The starting design is a 72-residue minibinder that lays two helices against a cAMP-binding domain from Tepidiphilus, of the kind found in CRP and in regulatory subunits of cAMP-dependent protein kinases. All structures and outcomes here are computed, so they are plausible but untested by experiment.

Target: MACETPLTERRLGKRGQALVVAGESGPAWRVVEGIVRLDLPVPFGEEPGEEHFVGIAWGGDLIGAEALMFGRYGYTATAVTPVLLEGWSQVAAKEPAALLYARFEHRMGEVLRLRAGKAPERIARLFELAQSVGAEPLRLRLRDIAAITGLRIETVSRTLKAMEAGGLS

Starting design: MRRRLSAEERAAIDAEIEAVLARMDELARRARERLEEEYRRGGDHVAAIQRAKRELRGEIEYLNYLLELRAR

A model of the two together, with the target as the first chain:
């Protein structure tokens, strides 16, 4: 079955693949499986830096909801894990674009909370969120944990070791 | 509190939700026009998106509050 059927388009994304690009137009997508990172737009030909990171989307979340409101993607979405996306069908959508966008922005605010507090607390909250949507926390890469929590990779590594050992310093 | 909403309370919250959504649609319509103009001129459409987000921020916060109330 071709993914281009009119009812629902499904799309696989490999780790590191750009799924939607800020500034382009296109549909909203529902994340069926996996974790997606969202970054503010960057100049053509450049990669997002730490200051561009705005959040993540995972199982059940909608990416690209801002395109429903503004006609263009406001964020670049990149796969953190392998992902499965499902196109948001205009026929199946029964909710106003404003409501979908508000949910998306609210989710973004919650992820920014993952960047407050001490390193173990940030990582624990990220792991809890991953578990809540069926993702395995231990399969997250240190660099993605670092990007999401706002910690340096070295800090993530040391913190994970301390948490596993039950150690206190 | 743990009490459930009355039918009257639900209706009032639903009316507020509809009003917020209408205001957001209007703000988005204006923002879309500005964004298209910036895009055509080769202007800073990134900044235009960020302005649109700021304009909607208060309404989004209020909408999420109403949705939380409605779920009770």

The binder's first helix runs from target A98 and L99 past M69 and F70 to R72. Its second helix crosses target P41, G74 and Y75, then follows the target helix bearing Y101, A102, E105 and H106. Both helices close around target F70. Every change is made in the binder, on the current lead, which at first is the starting design.

The first design is I49V/K53R, in the second helix. I49 rests on target G74, and K53 lies against target Y75 and hydrogen-bonds to it. The pair comes out ahead in the prediction and becomes the current lead. Both residues keep these contacts, and the longer arginine also forms a salt bridge with target E105, a likely source of the gain.

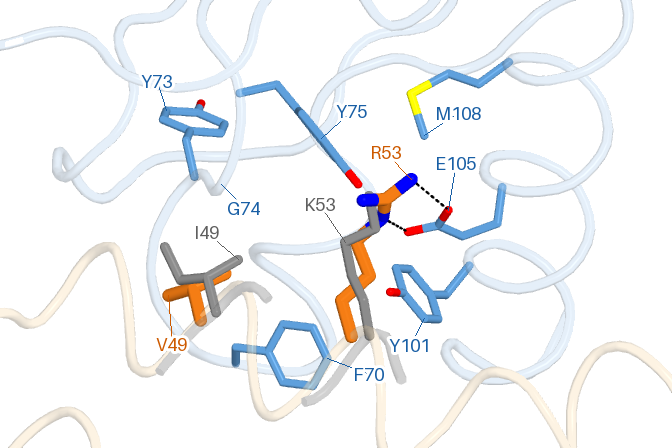
K53R and I49V near target G74, Y75 and E105, with old side chains gray, new ones orange and target residues blue. Here and below, any dashes link polar atoms that lie close in one sampled model; the text goes by what most predictions agree on, which may be fewer bonds.

E36I/L56F replaces a glutamate that grazes target R72 and a leucine seated against target F70 and Y101. It falls far behind, with no reliable placement on the target. A rigid phenyl ring may not fit between those aromatic neighbours, though the lost negative charge could also matter.

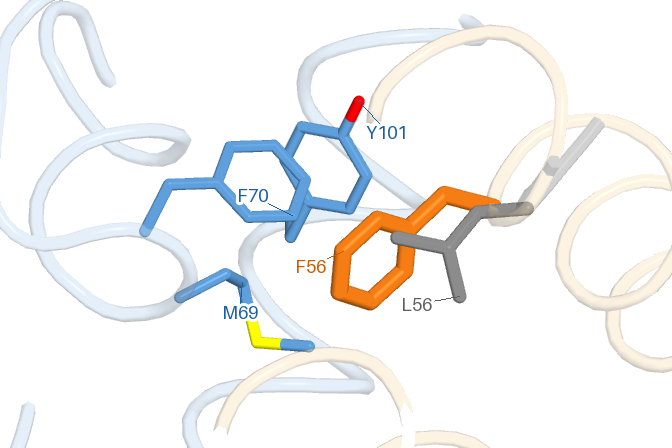
L56F overlaid on the lead's pose, with target M69, F70 and Y101.

In A31V/Y39W/R53Y, the outgoing alanine touches target F70, the tyrosine R72, and the arginine Y75 and E105. The prediction puts this design far behind and settles on no binding mode. Tyrosine cannot make the salt bridge, and valine may crowd F70.

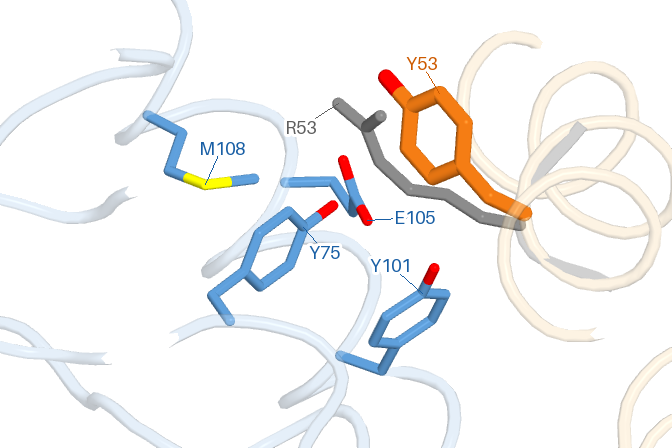
R53Y overlaid on the lead's pose, with target Y75, Y101 and E105.

R32L/Y39W/L63A alters the arginine that hydrogen-bonds to the backbone of target M69 and leans on F70, the tyrosine at target R72, and a leucine just reaching target L99 and A102. It too trails badly, without a convincing pose. Leucine's side chain cannot supply that hydrogen bond, but any of the changes could be responsible.

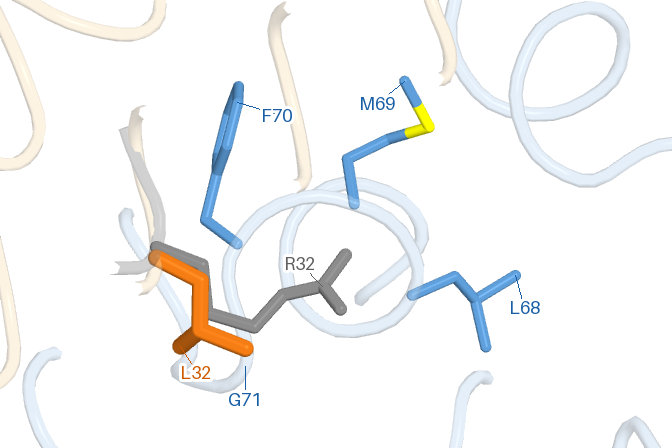
R32L overlaid on the lead's pose, with target M69, F70 and G71.

E36Q/Q50K/L63G revisits the lightly engaged E36 and L63 and replaces Q50, which touches target L40 and hydrogen-bonds to the G74 backbone. The result lies far behind the lead, its placement uncertain. Glycine may weaken the helix, and the other changes add net positive charge near target R72.

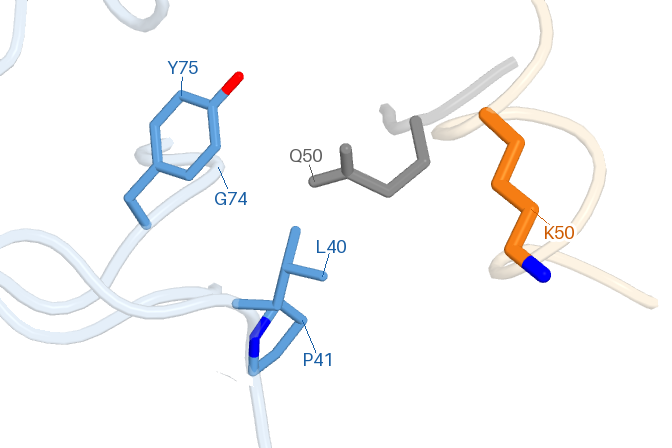
Q50K overlaid on the lead's pose, with target L40, G74 and Y75.

M24L/Q50H changes the same glutamine and a methionine resting on target A98. It comes out about level, so the lead stays. Leucine still meets A98, while histidine keeps the glutamine's contacts and adds target Y75. Both appear to be workable substitutes.

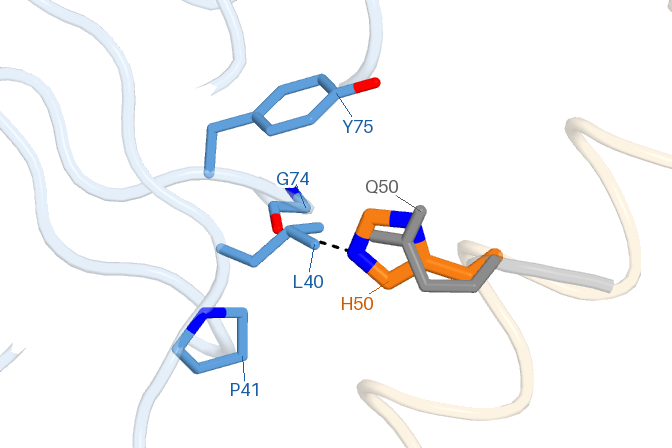
Q50H with target L40, G74 and Y75.

V49I/R53K/L67F restores the original residues facing target G74 and Y75 and enlarges a leucine at the edge of target L99. This design comes out behind. F67 meets L99 and I49 adds target R72, but lysine loses the E105 salt bridge, supporting the idea that arginine matters here.

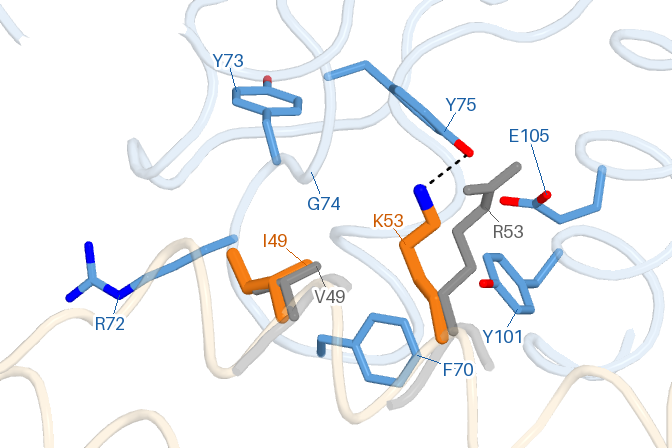
R53K and V49I with target R72, G74, Y75 and E105.

Y39R/A52G/I60T replaces the tyrosine on target R72, an alanine on F70, and an isoleucine on Y101, A102 and E105. The prediction places it ahead, and all three changes carry forward. R39 sits near the like-charged R72, G52 hardly reaches F70, and T60 keeps A102 and E105. Those contacts do not explain a gain, but the helices may settle better: binder H45 now hydrogen-bonds to target R72, and binder V49 meets F70.

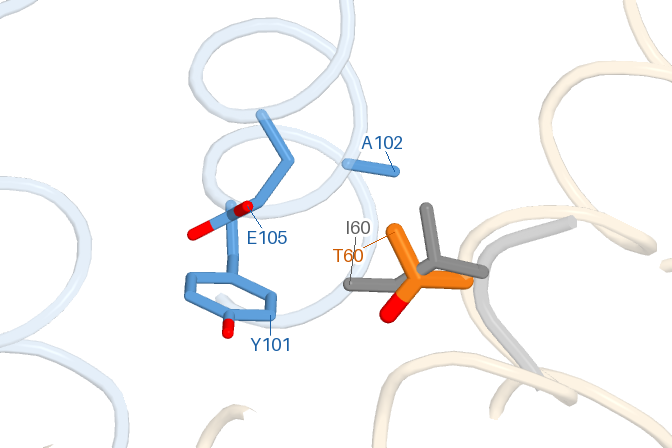
I60T with target Y101, A102 and E105.

A31M/H45D/Q50Y changes the alanine on target F70, the histidine on R72, and the glutamine on L40 and G74. It lands far behind. M31 still touches F70 and D45 forms a salt bridge with R72, but Y50 turns to target F44 and abandons the G74 backbone. That loss may outweigh the new charge pair.

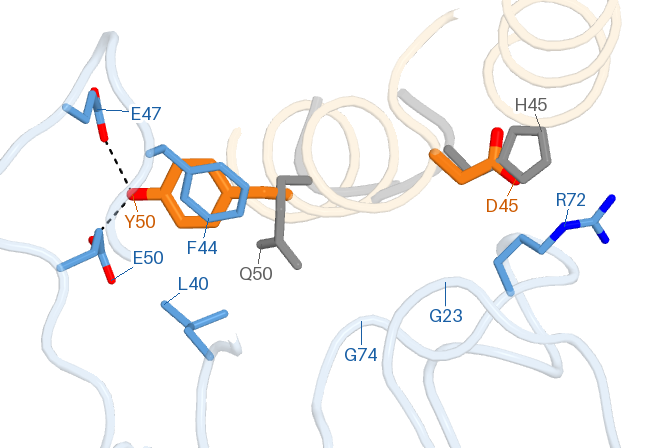
Q50Y and H45D with target L40, F44, R72 and G74.

R29A/Q50H/E68D combines the glutamine at target L40 and G74 with two residues lacking stable target contacts. The prediction is essentially unchanged, and the lead is kept. Histidine again adds target Y75, apparently for little benefit, while A29 stays clear and D68 only brushes target R103.

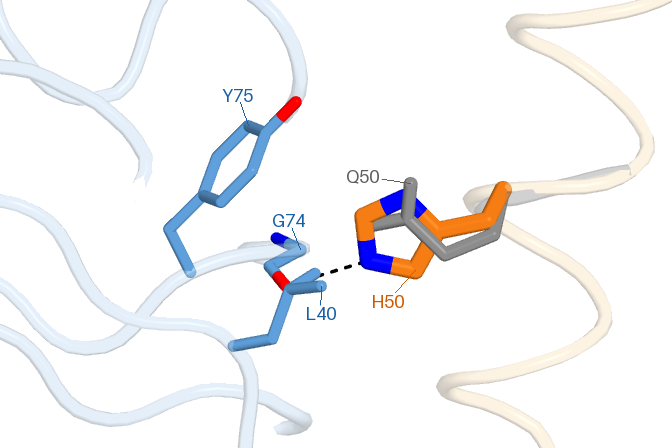
Q50H beside target L40, G74 and Y75.

In A28L/R32K/L63D, A28 touches target M69, R32 holds the M69 backbone and F70, and L63 now lies on L99 and A102. The design drops far behind and has no dependable pose. Leucine may crowd M69, lysine may not reproduce arginine's hold, and aspartate brings charge to a nonpolar patch.

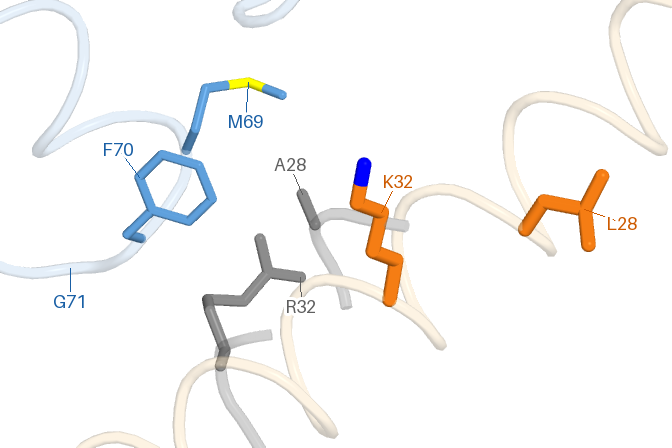
R32K and A28L overlaid on the lead's pose, with target M69, F70 and G71.

A31I/R53E/N64D changes the alanine on target F70, the arginine spanning F70, Y75, Y101 and E105, and an asparagine that touches target H106 and hydrogen-bonds to the A102 backbone. It comes out far behind, with no clear docking position. Glutamate would probably repel E105, and aspartate lacks asparagine's donor group.

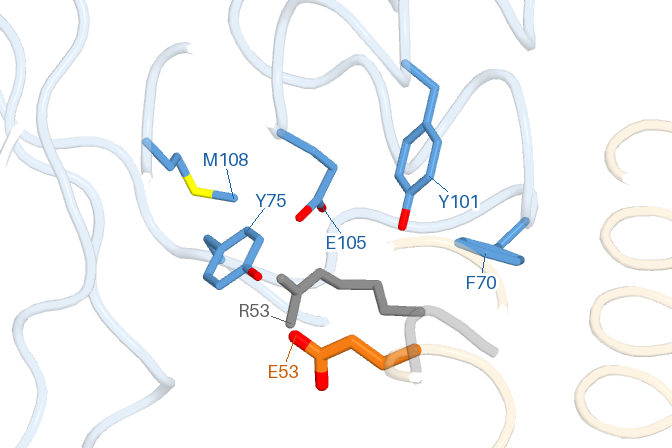
R53E overlaid on the lead's pose, with target Y75, Y101 and E105.

I17R/L35I/Q50H replaces an isoleucine without steady contacts, a leucine skimming target F70 and R72, and the glutamine at L40 and G74. This combination moves ahead in the prediction and becomes the current lead. I35 sits against F70, H50 adds Y75, and R17 has no lasting partner. Binder E36 also gains a salt bridge with target R72, and binder D44 a hydrogen bond to the target F44 backbone. Since earlier Q50H designs were level, the closer fit around position 35 is a plausible cause, though it is not isolated.

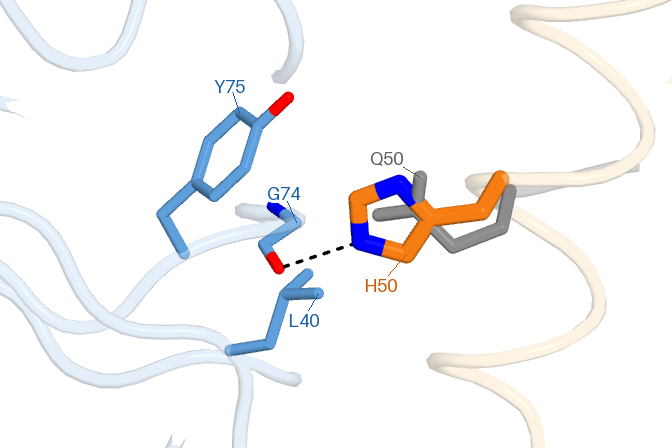
Q50H against target L40, G74 and Y75.

L21V/E37R shortens the leucine on target A98 and L99 and reverses a charge with no regular partner. It runs about even with the lead and is not kept. Valine trades L99 for target P96, seemingly an equal exchange, and R37 remains unengaged.

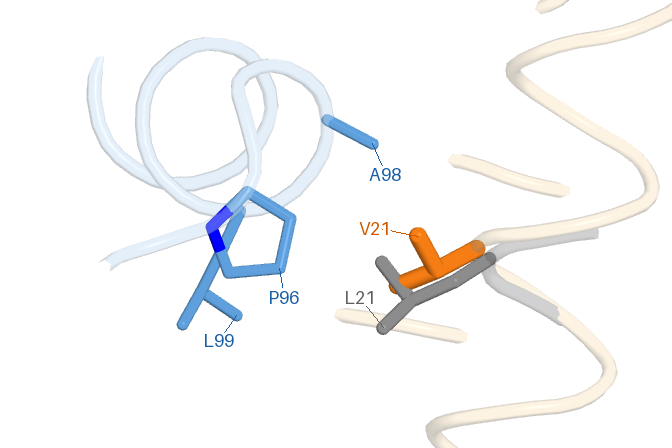
L21V with target P96, A98 and L99.

R32I/D44I/V49Y replaces the arginine at target M69 and F70, the loop aspartate at F44, and the valine on F70 and G74. The prediction leaves it far behind, unable to place it with confidence. Isoleucine removes arginine's hydrogen bond, and tyrosine is probably too large for the valine's space.

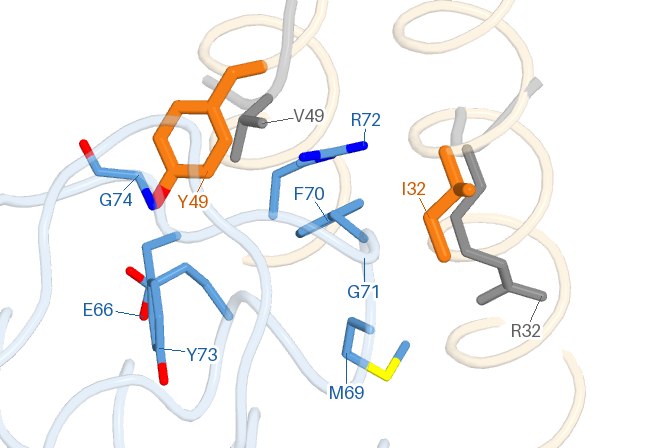
V49Y and R32I overlaid on the lead's pose, with target M69, F70 and G74.

L21V/R41H/E61I again shortens the leucine on target A98 and L99, alongside two residues with no sustained contacts. It neither gains nor loses appreciably, and the lead stands. V21 reaches target P96, A98 and L99, while H41 and I61 stay unengaged, suggesting that these positions are tolerant.

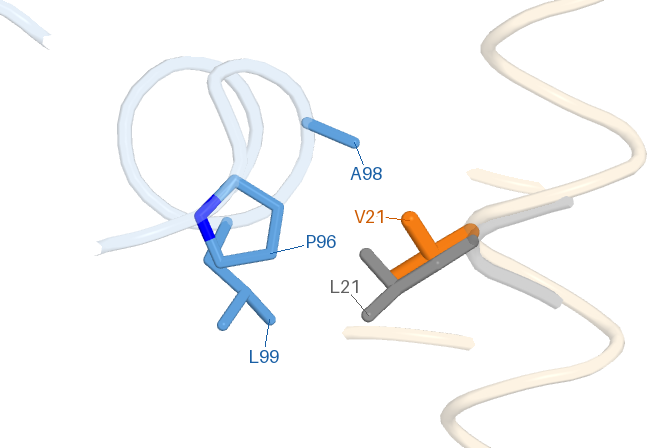
L21V beside target P96, A98 and L99.

I35Q/G43Y/V46F changes the isoleucine on target F70, a loop glycine near F44, and a valine on A22, P41 and G74. It comes out behind. Q35 hydrogen-bonds to the F70 backbone and touches R72, F46 shifts to G23 and P41, and Y43 finds no steady partner. Binder E36 loses its salt bridge and D44 its hold on target F44, perhaps because the loop rearranges without glycine.

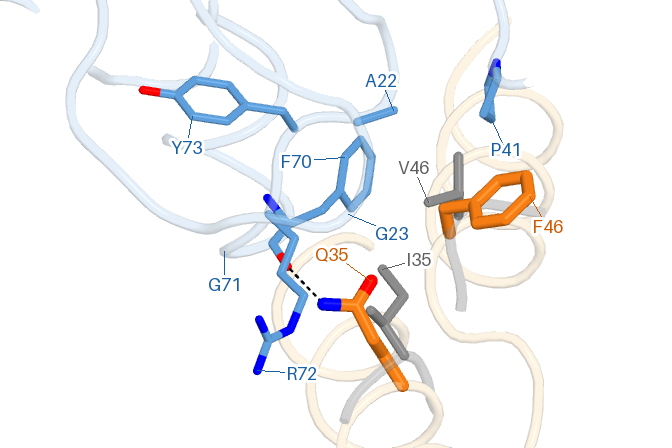
V46F and I35Q with target A22, G23, P41, F70 and R72.

The best design overall is therefore the lead formed by I17R/L35I/Q50H, which also carries I49V/K53R and Y39R/A52G/I60T. It comes out far ahead of the start, with a confidently predicted interface.

Final design: MRRRLSAEERAAIDAEREAVLARMDELARRARERIEEERRRGGDHVAAVHRGRRELRGETEYLNYLLELRAR

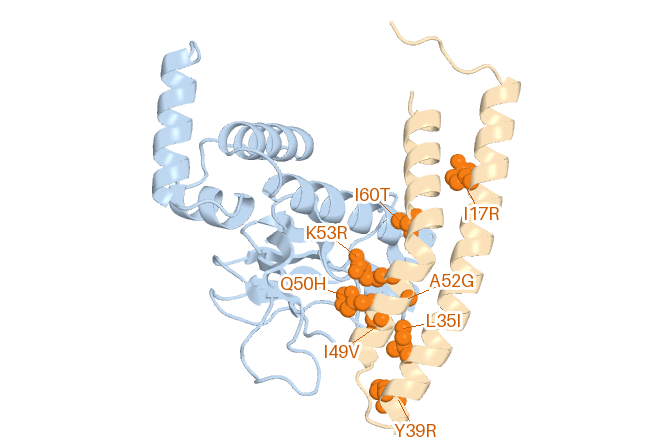
The final complex, with the target pale blue, the binder pale orange and side chains that differ from the start as orange spheres.

The predictions favor a binder that surrounds target F70 with small or medium aliphatic side chains: A31, I35, V49 and L56. Binder R32 bonds to the target M69 backbone, and R53 links target Y75 and E105. Position 50 suits histidine or glutamine, either of which reaches the target G74 backbone, and E36 pairs with target R72. Along the target helix, leucine or valine serves at binder position 21, with T60, L63 and the hydrogen-bonding N64 completing the surface.

Because the changes come in groups, the cautions are inferences. The predictions disfavor extra bulk at binder positions 28, 31, 46 and 56, an aromatic ring at 49, replacement of either R32 or R53, a very small or charged residue at 63, and tyrosine or lysine at 50.